The target is a bacterial parvulin-like PPIase, from a family of enzymes that interconvert cis and trans peptide bonds preceding proline. Its site is a largely hydrophobic pocket bordered by helices and by loops carrying charged residues.

Target sequence: MADQVGAAHILLMYAGSARSTATRSKEEALQQIKDMKTEIDNGADFGELAQQHSDCPSGASGGDLGTFGRGQMVPEFEQAAFSMEVGATSDVVETDFGYHLIQRTA

The binder is an antibody Fv, numbered sequentially along each chain, and it starts as: VH: EVQLVQSGAEVKKPGSSVKVSCKASGGTFSSDIISWVRQAPGQGLEWMGAIIVASGTTNYAQKFQGRVTITADESTSTAYMELSSLRSEDTAVYYCAREGKGKYGLDYWGQGTLVTVSS VL: NFMLTQPHSVSESPGKTVTISCTRSSGNIISGYVQWYQQRPGSAPTTVIYENNKRPSGVPDRFSGSIDSSSNSASLTISGLKTEDEADYYCQSEIDPSIIYIFGGGTKLTVL

Computed backbone of the complex, before any changes:
């Protein structure tokens, strides 16, 4: 029950998701984020994939979001981040913005 | 051309609530993210919270959590901000503002609504 | 959350250049985009810079924005200062994935 957690993420937006100018379909975004999960599980560097692919400006810093408490992120993201062990990478998480992979860093 | 028109100025007593409206015209309201930002006299801009109109998802600044409620009505293209348990330090101009589609930042602002809280 | 710190006031003569800083207290400035808003007395703010260094249509090219990751800061630079530039200026960044906005405390620009 930590009050604060640290995390990084990769976001793939799709056509019609919140804030999105992406042209990929929702189905394409889902497949691409699943492929990245597989690459990470096989040893690929999370931060490098974030820099190459993330639609969030945090991608420039390897997806790093720093530390945050409850009530600060959208609900689906918060629930995943607070339930994970440090060092873990989540399964695919969907928010209004698109599909995420989340890595707990603290 | 997007316009955000807010309800008129209000004078309130401490302990009461105020509900400010923000009617959008031009553009597609259902795809908007609407923020509320206030400015006390002689002070800076203070973000209060926002709503993603399509999903109804809200997020509030921690300072206002429990006192502010932001809603949207797609049928009238109107967002609302309600602030309860008013105090004199809540005297401010309250702005609604729209996040630019596909862009970060608030690109359209309402004219502001002065709320005065006095006994 | 982080804070954005701006100088309280700056002043400079017409025709000269001024730079207004915006320093992020924690986390990395490059993790979110920085916007700059101009606010004249009695008016709502208007955007002069978005996404770190982009100008909306109608904003003169003498307004520019930049990021310095070594100092964890953003800057608004106004060259060729005009008396009409006298206003309050706010930087703003966001926490993503979220709809949380953080504003700097604002800077009063006086053109003398």
């Amino acid at each position: 029950m930590a009050d604060q957690v640290g995390a990084a993420h990769i976001l793939l937006m799709y056509a019609g998701s919140a804030r999105s100018t992406a042209t990929r379909s929702k189905e394409e975004a889902l497949q691409q984020i699943k492929d990245m999960k597989t690459e990470i599980d096989n040893g690929a560097d999370f931060g490098e994939l974030a820099q190459q692919h993330s639609d969030c400006p945090s991608g420039a810093s390897g997806g790093d979001l720093g530390t945050f408490g409850r009530g600060q992120m959208v609900p689906e993201f918060e629930q995943a981040a607070f339930s994970m062990e440090v060092g873990a990478t989540s399964d695919v998480v969907e928010t209004d913005f698109g599909y995420h992979l989340i890595q707990r860093t603290a | 051309e997007v316009q955000l028109v807010q309800s008129g100025a209000e004078v309130k007593k401490p302990g009461s609530s105020v509900k400010v409206s923000c009617k959008a015209s031009g553009g597609t309201f259902s795809s908007d993210i609407i923020s509320w930002v206030r400015q006390a006299p002689g002070q800076g801009l203070e973000w209060m919270g926002a709503i993603i109109v399509a999903s109804g998802t809200t997020n509030y600044a921690q300072k206002f959590q429990g006192r502010v409620t932001i809603t949207a009505d797609e049928s009238t293209s109107t967002a609302y901000m309600e602030l309860s348990s008013l105090r004199s330090e809540d005297t401010a101009v309250y702005y609604c503002a729209r996040e630019g589609k596909g862009k970060y930042g608030l690109d359209y602002w309402g004219q502001g609504t002065l709320v005065t809280v006095s006994s | 959350n982080f804070m954005l710190t701006q100088p309280h006031s700056v002043s400079e003569s017409p025709g000269k250049t001024v730079t207004i800083s915006c320093t992020r207290s924690s986390g990395n400035i490059i993790s979110g985009y920085v916007q700059w808003y101009q606010q004249r007395p009695g008016s709502a703010p208007t955007t002069v810079i978005y996404e770190n260094n982009k100008r909306p249509s109608g904003v003169p090219d003498r307004f520019s924005g930049s990021i310095d990751s070594s100092s964890n800061s953003a800057s608004l630079t106004i060259s060729g200062l005009k008396t009409e530039d006298e206003a309050d200026y706010y930087c703003q960044s966001e926490i993503d994935p979220s709809i949380i906005y953080i504003f700097g405390g604002g800077t009063k620009l006086t053109v003398l």

The target's pocket is lined by H9, L65, M73, F77, F97 and H100, with R19, P57, S61, Q72 and D96 around it. All structures and outcomes here come from comparing computer predictions, not from measurements.

Q: Light-chain I99, in CDR-L3, only grazes target R19 and F97. What does I99->M do?

A: Predicted binding is unchanged, and the starting design remains the incumbent, the best so far. Methionine rests against target F97, but light-chain P97 loses contact with target L65 and M73, and light-chain S98 loses its backbone hydrogen bond to target R19. Gain and losses may cancel.

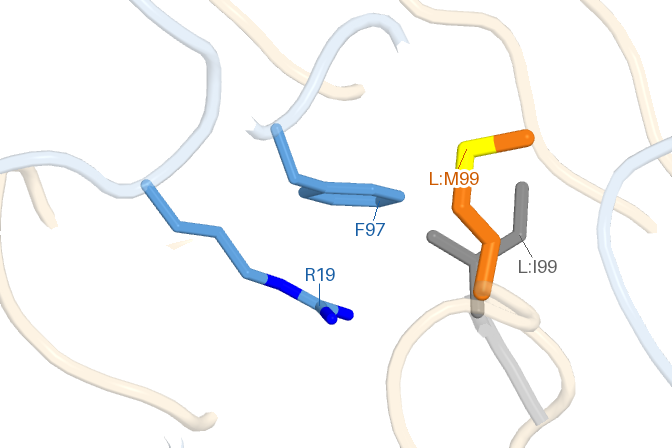
Light-chain I99->M is shown with the old side chain gray, the new one orange, and target R19 and F97 blue. The close-ups each come from a single predicted structure, whose polar contacts are dashed; only those that persist from model to model count as bonds in the text.

Q: Light-chain G32 brushes target P57, while light-chain P97 fills the pocket. How does G32->Y + P97->S fare?

A: It ranks level with the incumbent and is not kept. Serine touches target F77 and forms a backbone hydrogen bond with V74, while tyrosine contacts target L65 and bonds to its backbone. Light-chain D96 trades its salt bridge with target R19 for contacts with H9 and L65. The new interactions may offset the lost pocket packing.

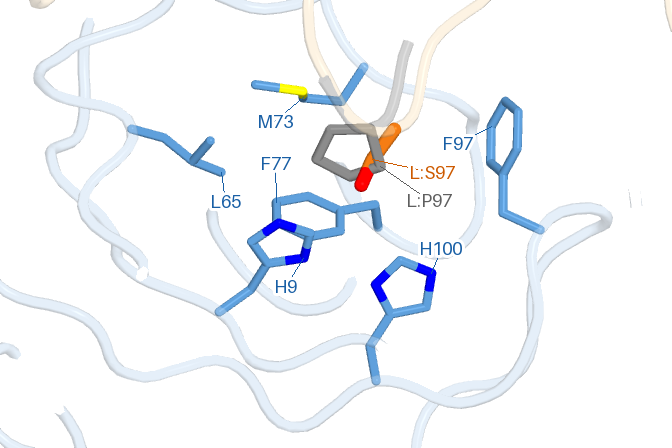
Light-chain P97->S is shown among target H9, L65, M73, F77, F97 and H100.

Q: Heavy-chain D32, in CDR-H1, has no lasting target contact, and light-chain G32, in CDR-L1, lies at the edge of target P57. What follows from heavy-chain D32->Y + light-chain G32->S?

A: Predicted binding is improved, and this variant becomes the incumbent. Tyrosine makes no lasting contact either, and serine only brushes P57. The contacts do not explain the gain, and neither mutation can be credited alone.

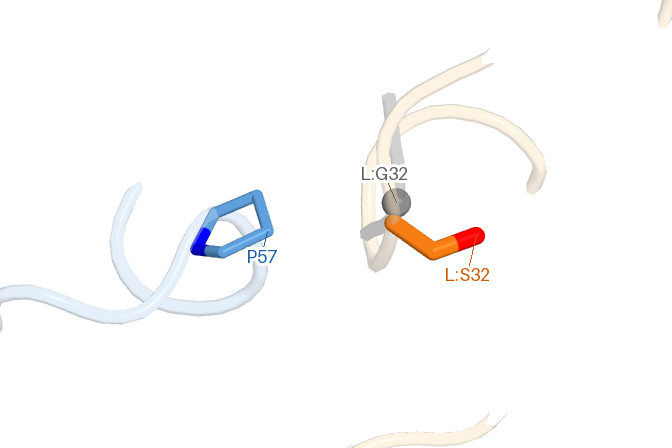
Light-chain G32->S is shown beside target P57.

Q: Heavy-chain E99, in CDR-H3, lies against target R19 and forms a salt bridge with it. How does E99->Y compare?

A: It scores below the incumbent and is dropped. Tyrosine still touches R19 and hydrogen-bonds to it, but a neutral side chain probably cannot replace the charge pairing. Light-chain S98 also loses its bond to the backbone of target Q72.

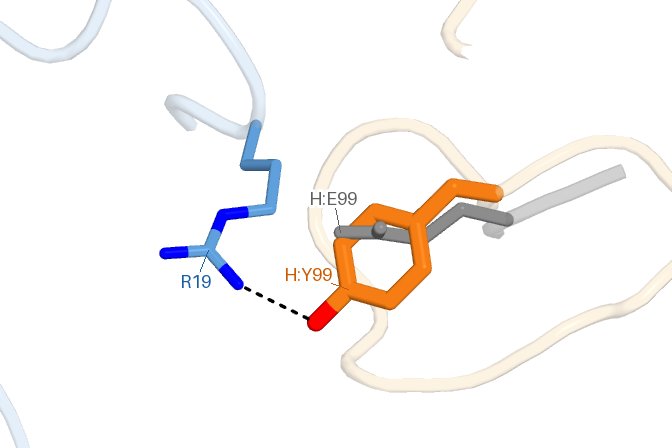
Heavy-chain E99->Y is shown with target R19.

Q: Light-chain I99 makes only glancing contact with target R19 and F97. What about the smaller side chain of I99->V?

A: The mutation is computed to be neutral, so isoleucine stays. Valine makes the same glancing contacts, suggesting that little depends on this side chain. A new backbone bond between heavy-chain G102 and target R19 brings no evident benefit.

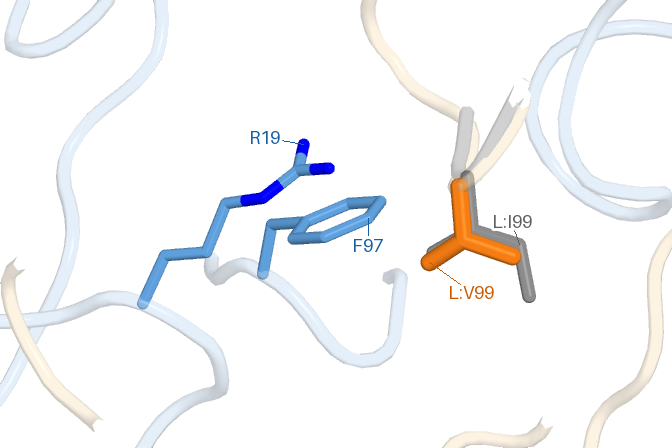
Light-chain I99->V is shown near target R19 and F97.

Q: In the incumbent, light-chain P97 nestles against target H9, M73, F77, F97 and H100, and its backbone bonds to that of V74. What is the effect of P97->N?

A: Predicted binding is reduced, and proline stays. Asparagine touches target H9, L65, M73 and F77 but gives up F97, H100 and the V74 bond. CDR-L1 also loses contacts, although light-chain D96 gains some. A polar amide probably suits this pocket less well than a proline ring; the earlier serine came with a second mutation that may have compensated.

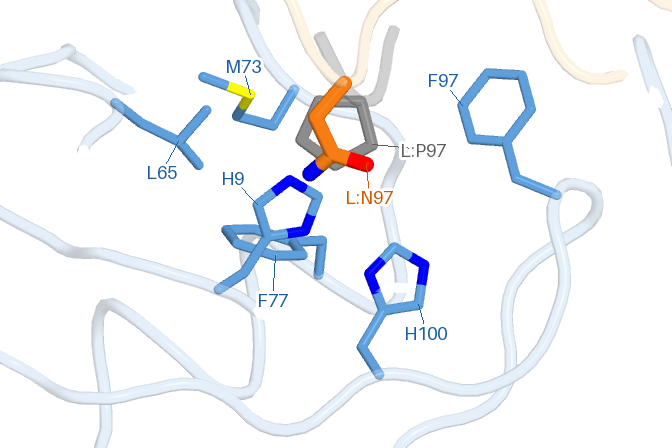
Light-chain P97->N is shown among target H9, L65, M73, F77, F97 and H100.

Q: Light-chain I30 leans on target S61, and light-chain S31 hydrogen-bonds to target S58, S61 and D64. Where does I30->G + S31->N rank?

A: It ranks alongside the incumbent, which stands. Glycine skims target P57, and asparagine keeps only the bond to the D64 backbone. The lost CDR-L1 contacts therefore seem to contribute little.

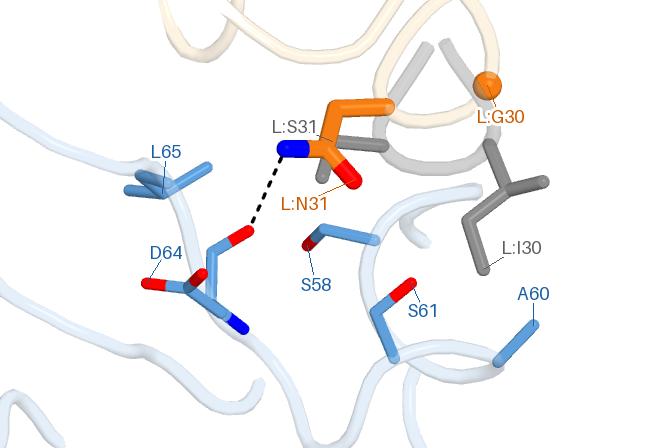
Light-chain I30->G + S31->N is shown with target S58, S61 and D64.

Q: Heavy-chain E99 pairs its charge with target R19. What happens when E99->D shortens it?

A: Predicted binding holds steady, and glutamate is retained. Aspartate preserves the salt bridge, and light-chain Y101 gains a hydrogen bond to R19. Taken with the tyrosine variant, this suggests that charge matters more here than length.

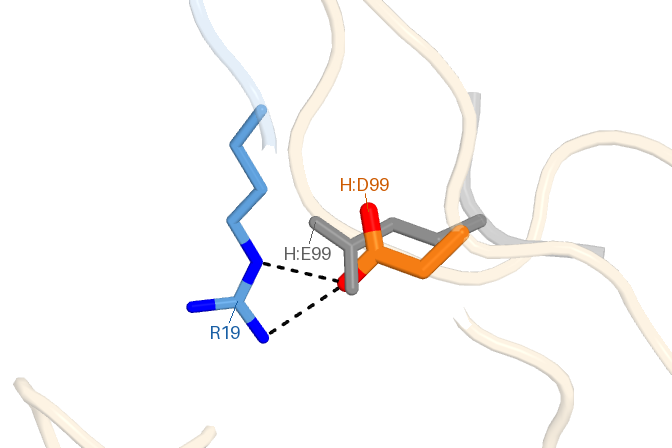
Heavy-chain E99->D is shown with target R19.

Q: Heavy-chain Y104, in CDR-H3, sits against target R19 and P57. What comes of removing its hydroxyl with Y104->F?

A: The variant is predicted to bind worse and is set aside. Phenylalanine keeps the R19 contact but loses P57. The hydroxyl may supply the reach, or set the ring's position, needed to touch both.

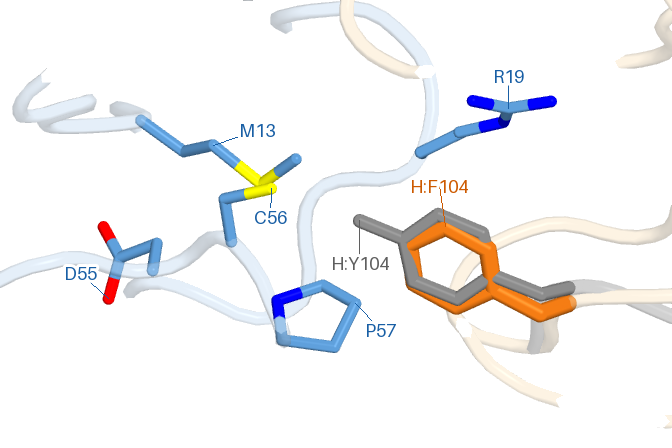
Heavy-chain Y104->F is shown with target M13, R19, D55, C56 and P57.

Q: Light-chain S31 bonds to target S58, S61 and D64, while light-chain I99 grazes target R19 and F97. How does S31->N + I99->A do?

A: It scores about the same and is not adopted. Asparagine keeps those hydrogen bonds, and alanine remains peripheral. Light-chain E94 gains a salt bridge to target R19, perhaps balancing the backbone bonds lost from light-chain P97 and S98.

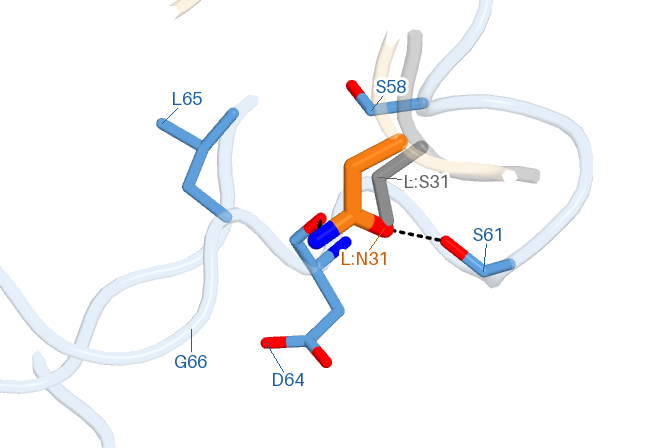
Light-chain S31->N is shown with target S58, S61 and D64.

Q: Heavy-chain S55, in CDR-H2, hydrogen-bonds to target D96, and heavy-chain K101 has no persistent target contact. What does S55->D + K101->I do?

A: It ranks far worse and is discarded. Aspartate replaces the hydrogen bond with a negative charge close to target D96, while isoleucine makes no persistent contact. Repulsion is the likely cause, though neither mutation is tested alone.

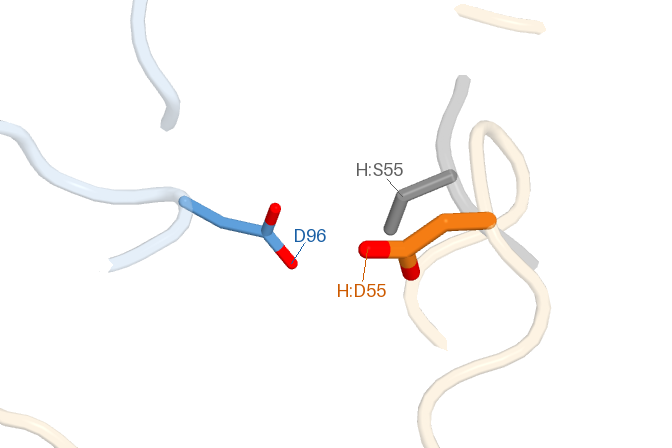
Heavy-chain S55->D is shown beside target D96.

Q: Light-chain S98 touches target M73 and hydrogen-bonds with R19 and the Q72 backbone. How does the much larger side chain of S98->W fare?

A: It is computed to be unfavorable, so serine stays. Tryptophan contacts target M73, V74, F77, F97 and H100 but forfeits serine's hydrogen bonds. Light-chain P97 loses target M73, light-chain N1 loses target Q72, and heavy-chain I52 loses target D96. Despite some gains elsewhere, the bulky ring appears to displace its neighbors' interactions.

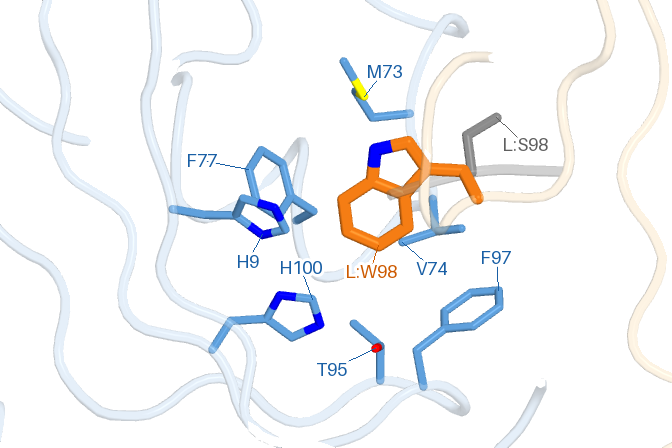
Light-chain S98->W is shown among target M73, V74, F77, F97 and H100.

Q: Light-chain I95 rests on target M73. Does I95->L matter?

A: Predicted binding is unchanged, and the incumbent stands. Leucine lies against target Q72 instead, apparently an even exchange.

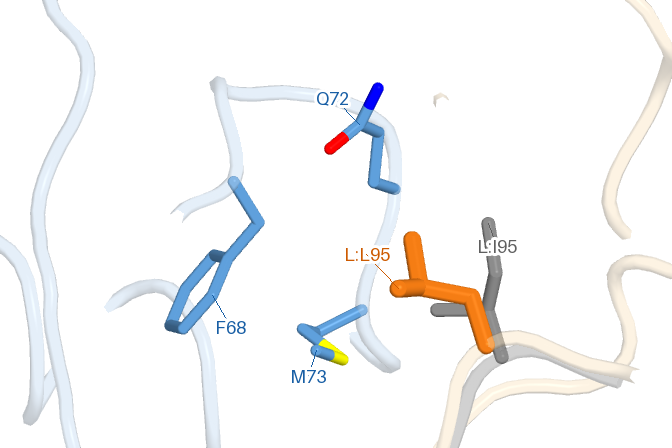
Light-chain I95->L is shown with target F68, Q72 and M73.

Q: Heavy-chain K101, in CDR-H3, has no stable partner on the target. What results from K101->R?

A: The variant scores above the incumbent and replaces it. Arginine touches target G16 and hydrogen-bonds to the backbones of G16 and S17, while heavy-chain I33 gains contact with target R19. The guanidinium group offers more hydrogen-bond donors than lysine's amine, which plausibly helps it engage this loop.

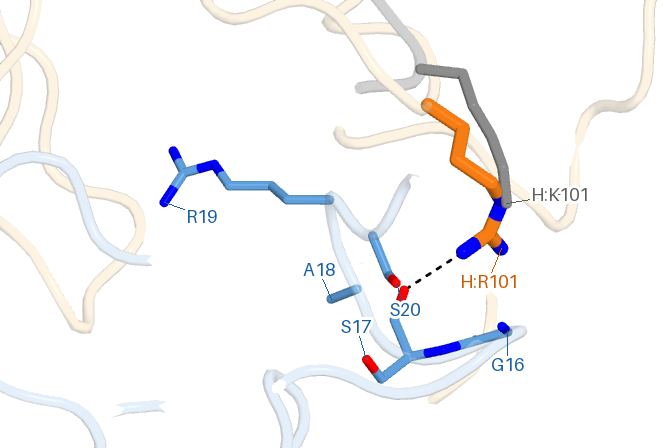
Heavy-chain K101->R is shown with target G16, S17, A18, R19 and S20.

Q: Light-chain E94, in CDR-L3, only skims target R19. How does E94->H compare?

A: It is predicted to bind better and is carried forward. Histidine merely brushes target P57, but heavy-chain K103 now lies against target R19 and bonds to it through its own backbone. Heavy-chain R101 loses its G16 packing and S17 bond, and light-chain S31 loses its bond to target D64. The benefit may be indirect, through rearrangement around R19, but the contacts do not settle it.

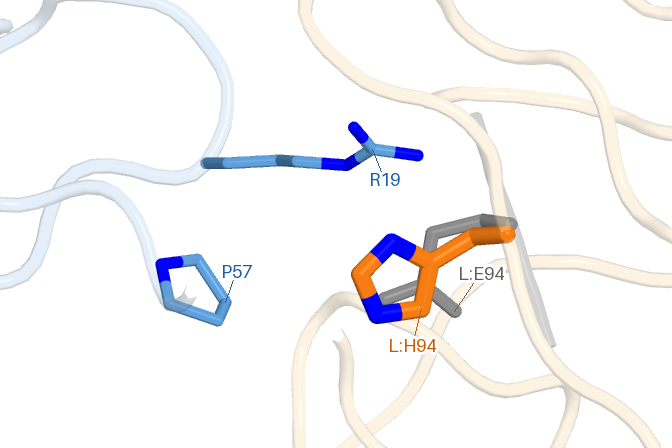
Light-chain E94->H is shown with target R19 and P57.

The best design overall carries heavy-chain D32->Y + K101->R and light-chain G32->S + E94->H. It ranks far better than the start, and its interface is predicted with confidence.

Final sequence: VH: EVQLVQSGAEVKKPGSSVKVSCKASGGTFSSYIISWVRQAPGQGLEWMGAIIVASGTTNYAQKFQGRVTITADESTSTAYMELSSLRSEDTAVYYCAREGRGKYGLDYWGQGTLVTVSS VL: NFMLTQPHSVSESPGKTVTISCTRSSGNIISSYVQWYQQRPGSAPTTVIYENNKRPSGVPDRFSGSIDSSSNSASLTISGLKTEDEADYYCQSHIDPSIIYIFGGGTKLTVL

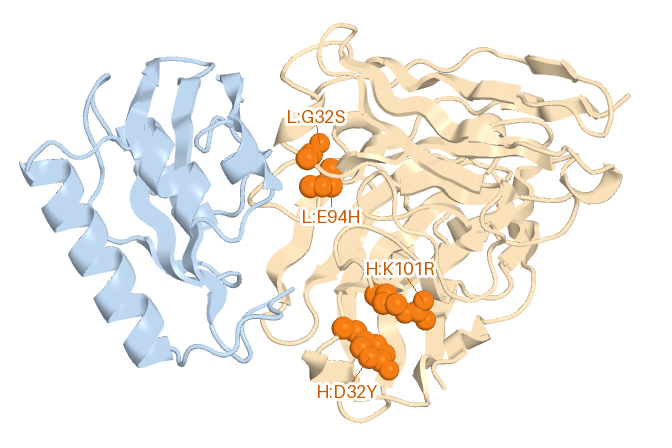
The final complex is shown with the target pale blue, the binder pale orange, and side chains that differ from the start as orange spheres.

The predictions favor a compact, nonpolar residue in the target's pocket, here light-chain P97, with a small neighbor at light-chain 98. Around target R19 they favor an acid of either length at heavy-chain 99, and tyrosine at heavy-chain 104 to reach target P57 as well. Target D96 is met by the neutral hydrogen-bond donors heavy-chain S55 and T57.

Arginine at heavy-chain 101 and histidine at light-chain 94 are also favored, as is heavy-chain Y32 together with light-chain S32, although none has a firm target contact in the final model. Light-chain positions 30, 31, 95 and 99 tolerate the mutations tried. The predictions argue against asparagine in the pocket, tryptophan beside it, removing the charge of heavy-chain E99 or the hydroxyl of heavy-chain Y104, and probably placing an acid next to target D96.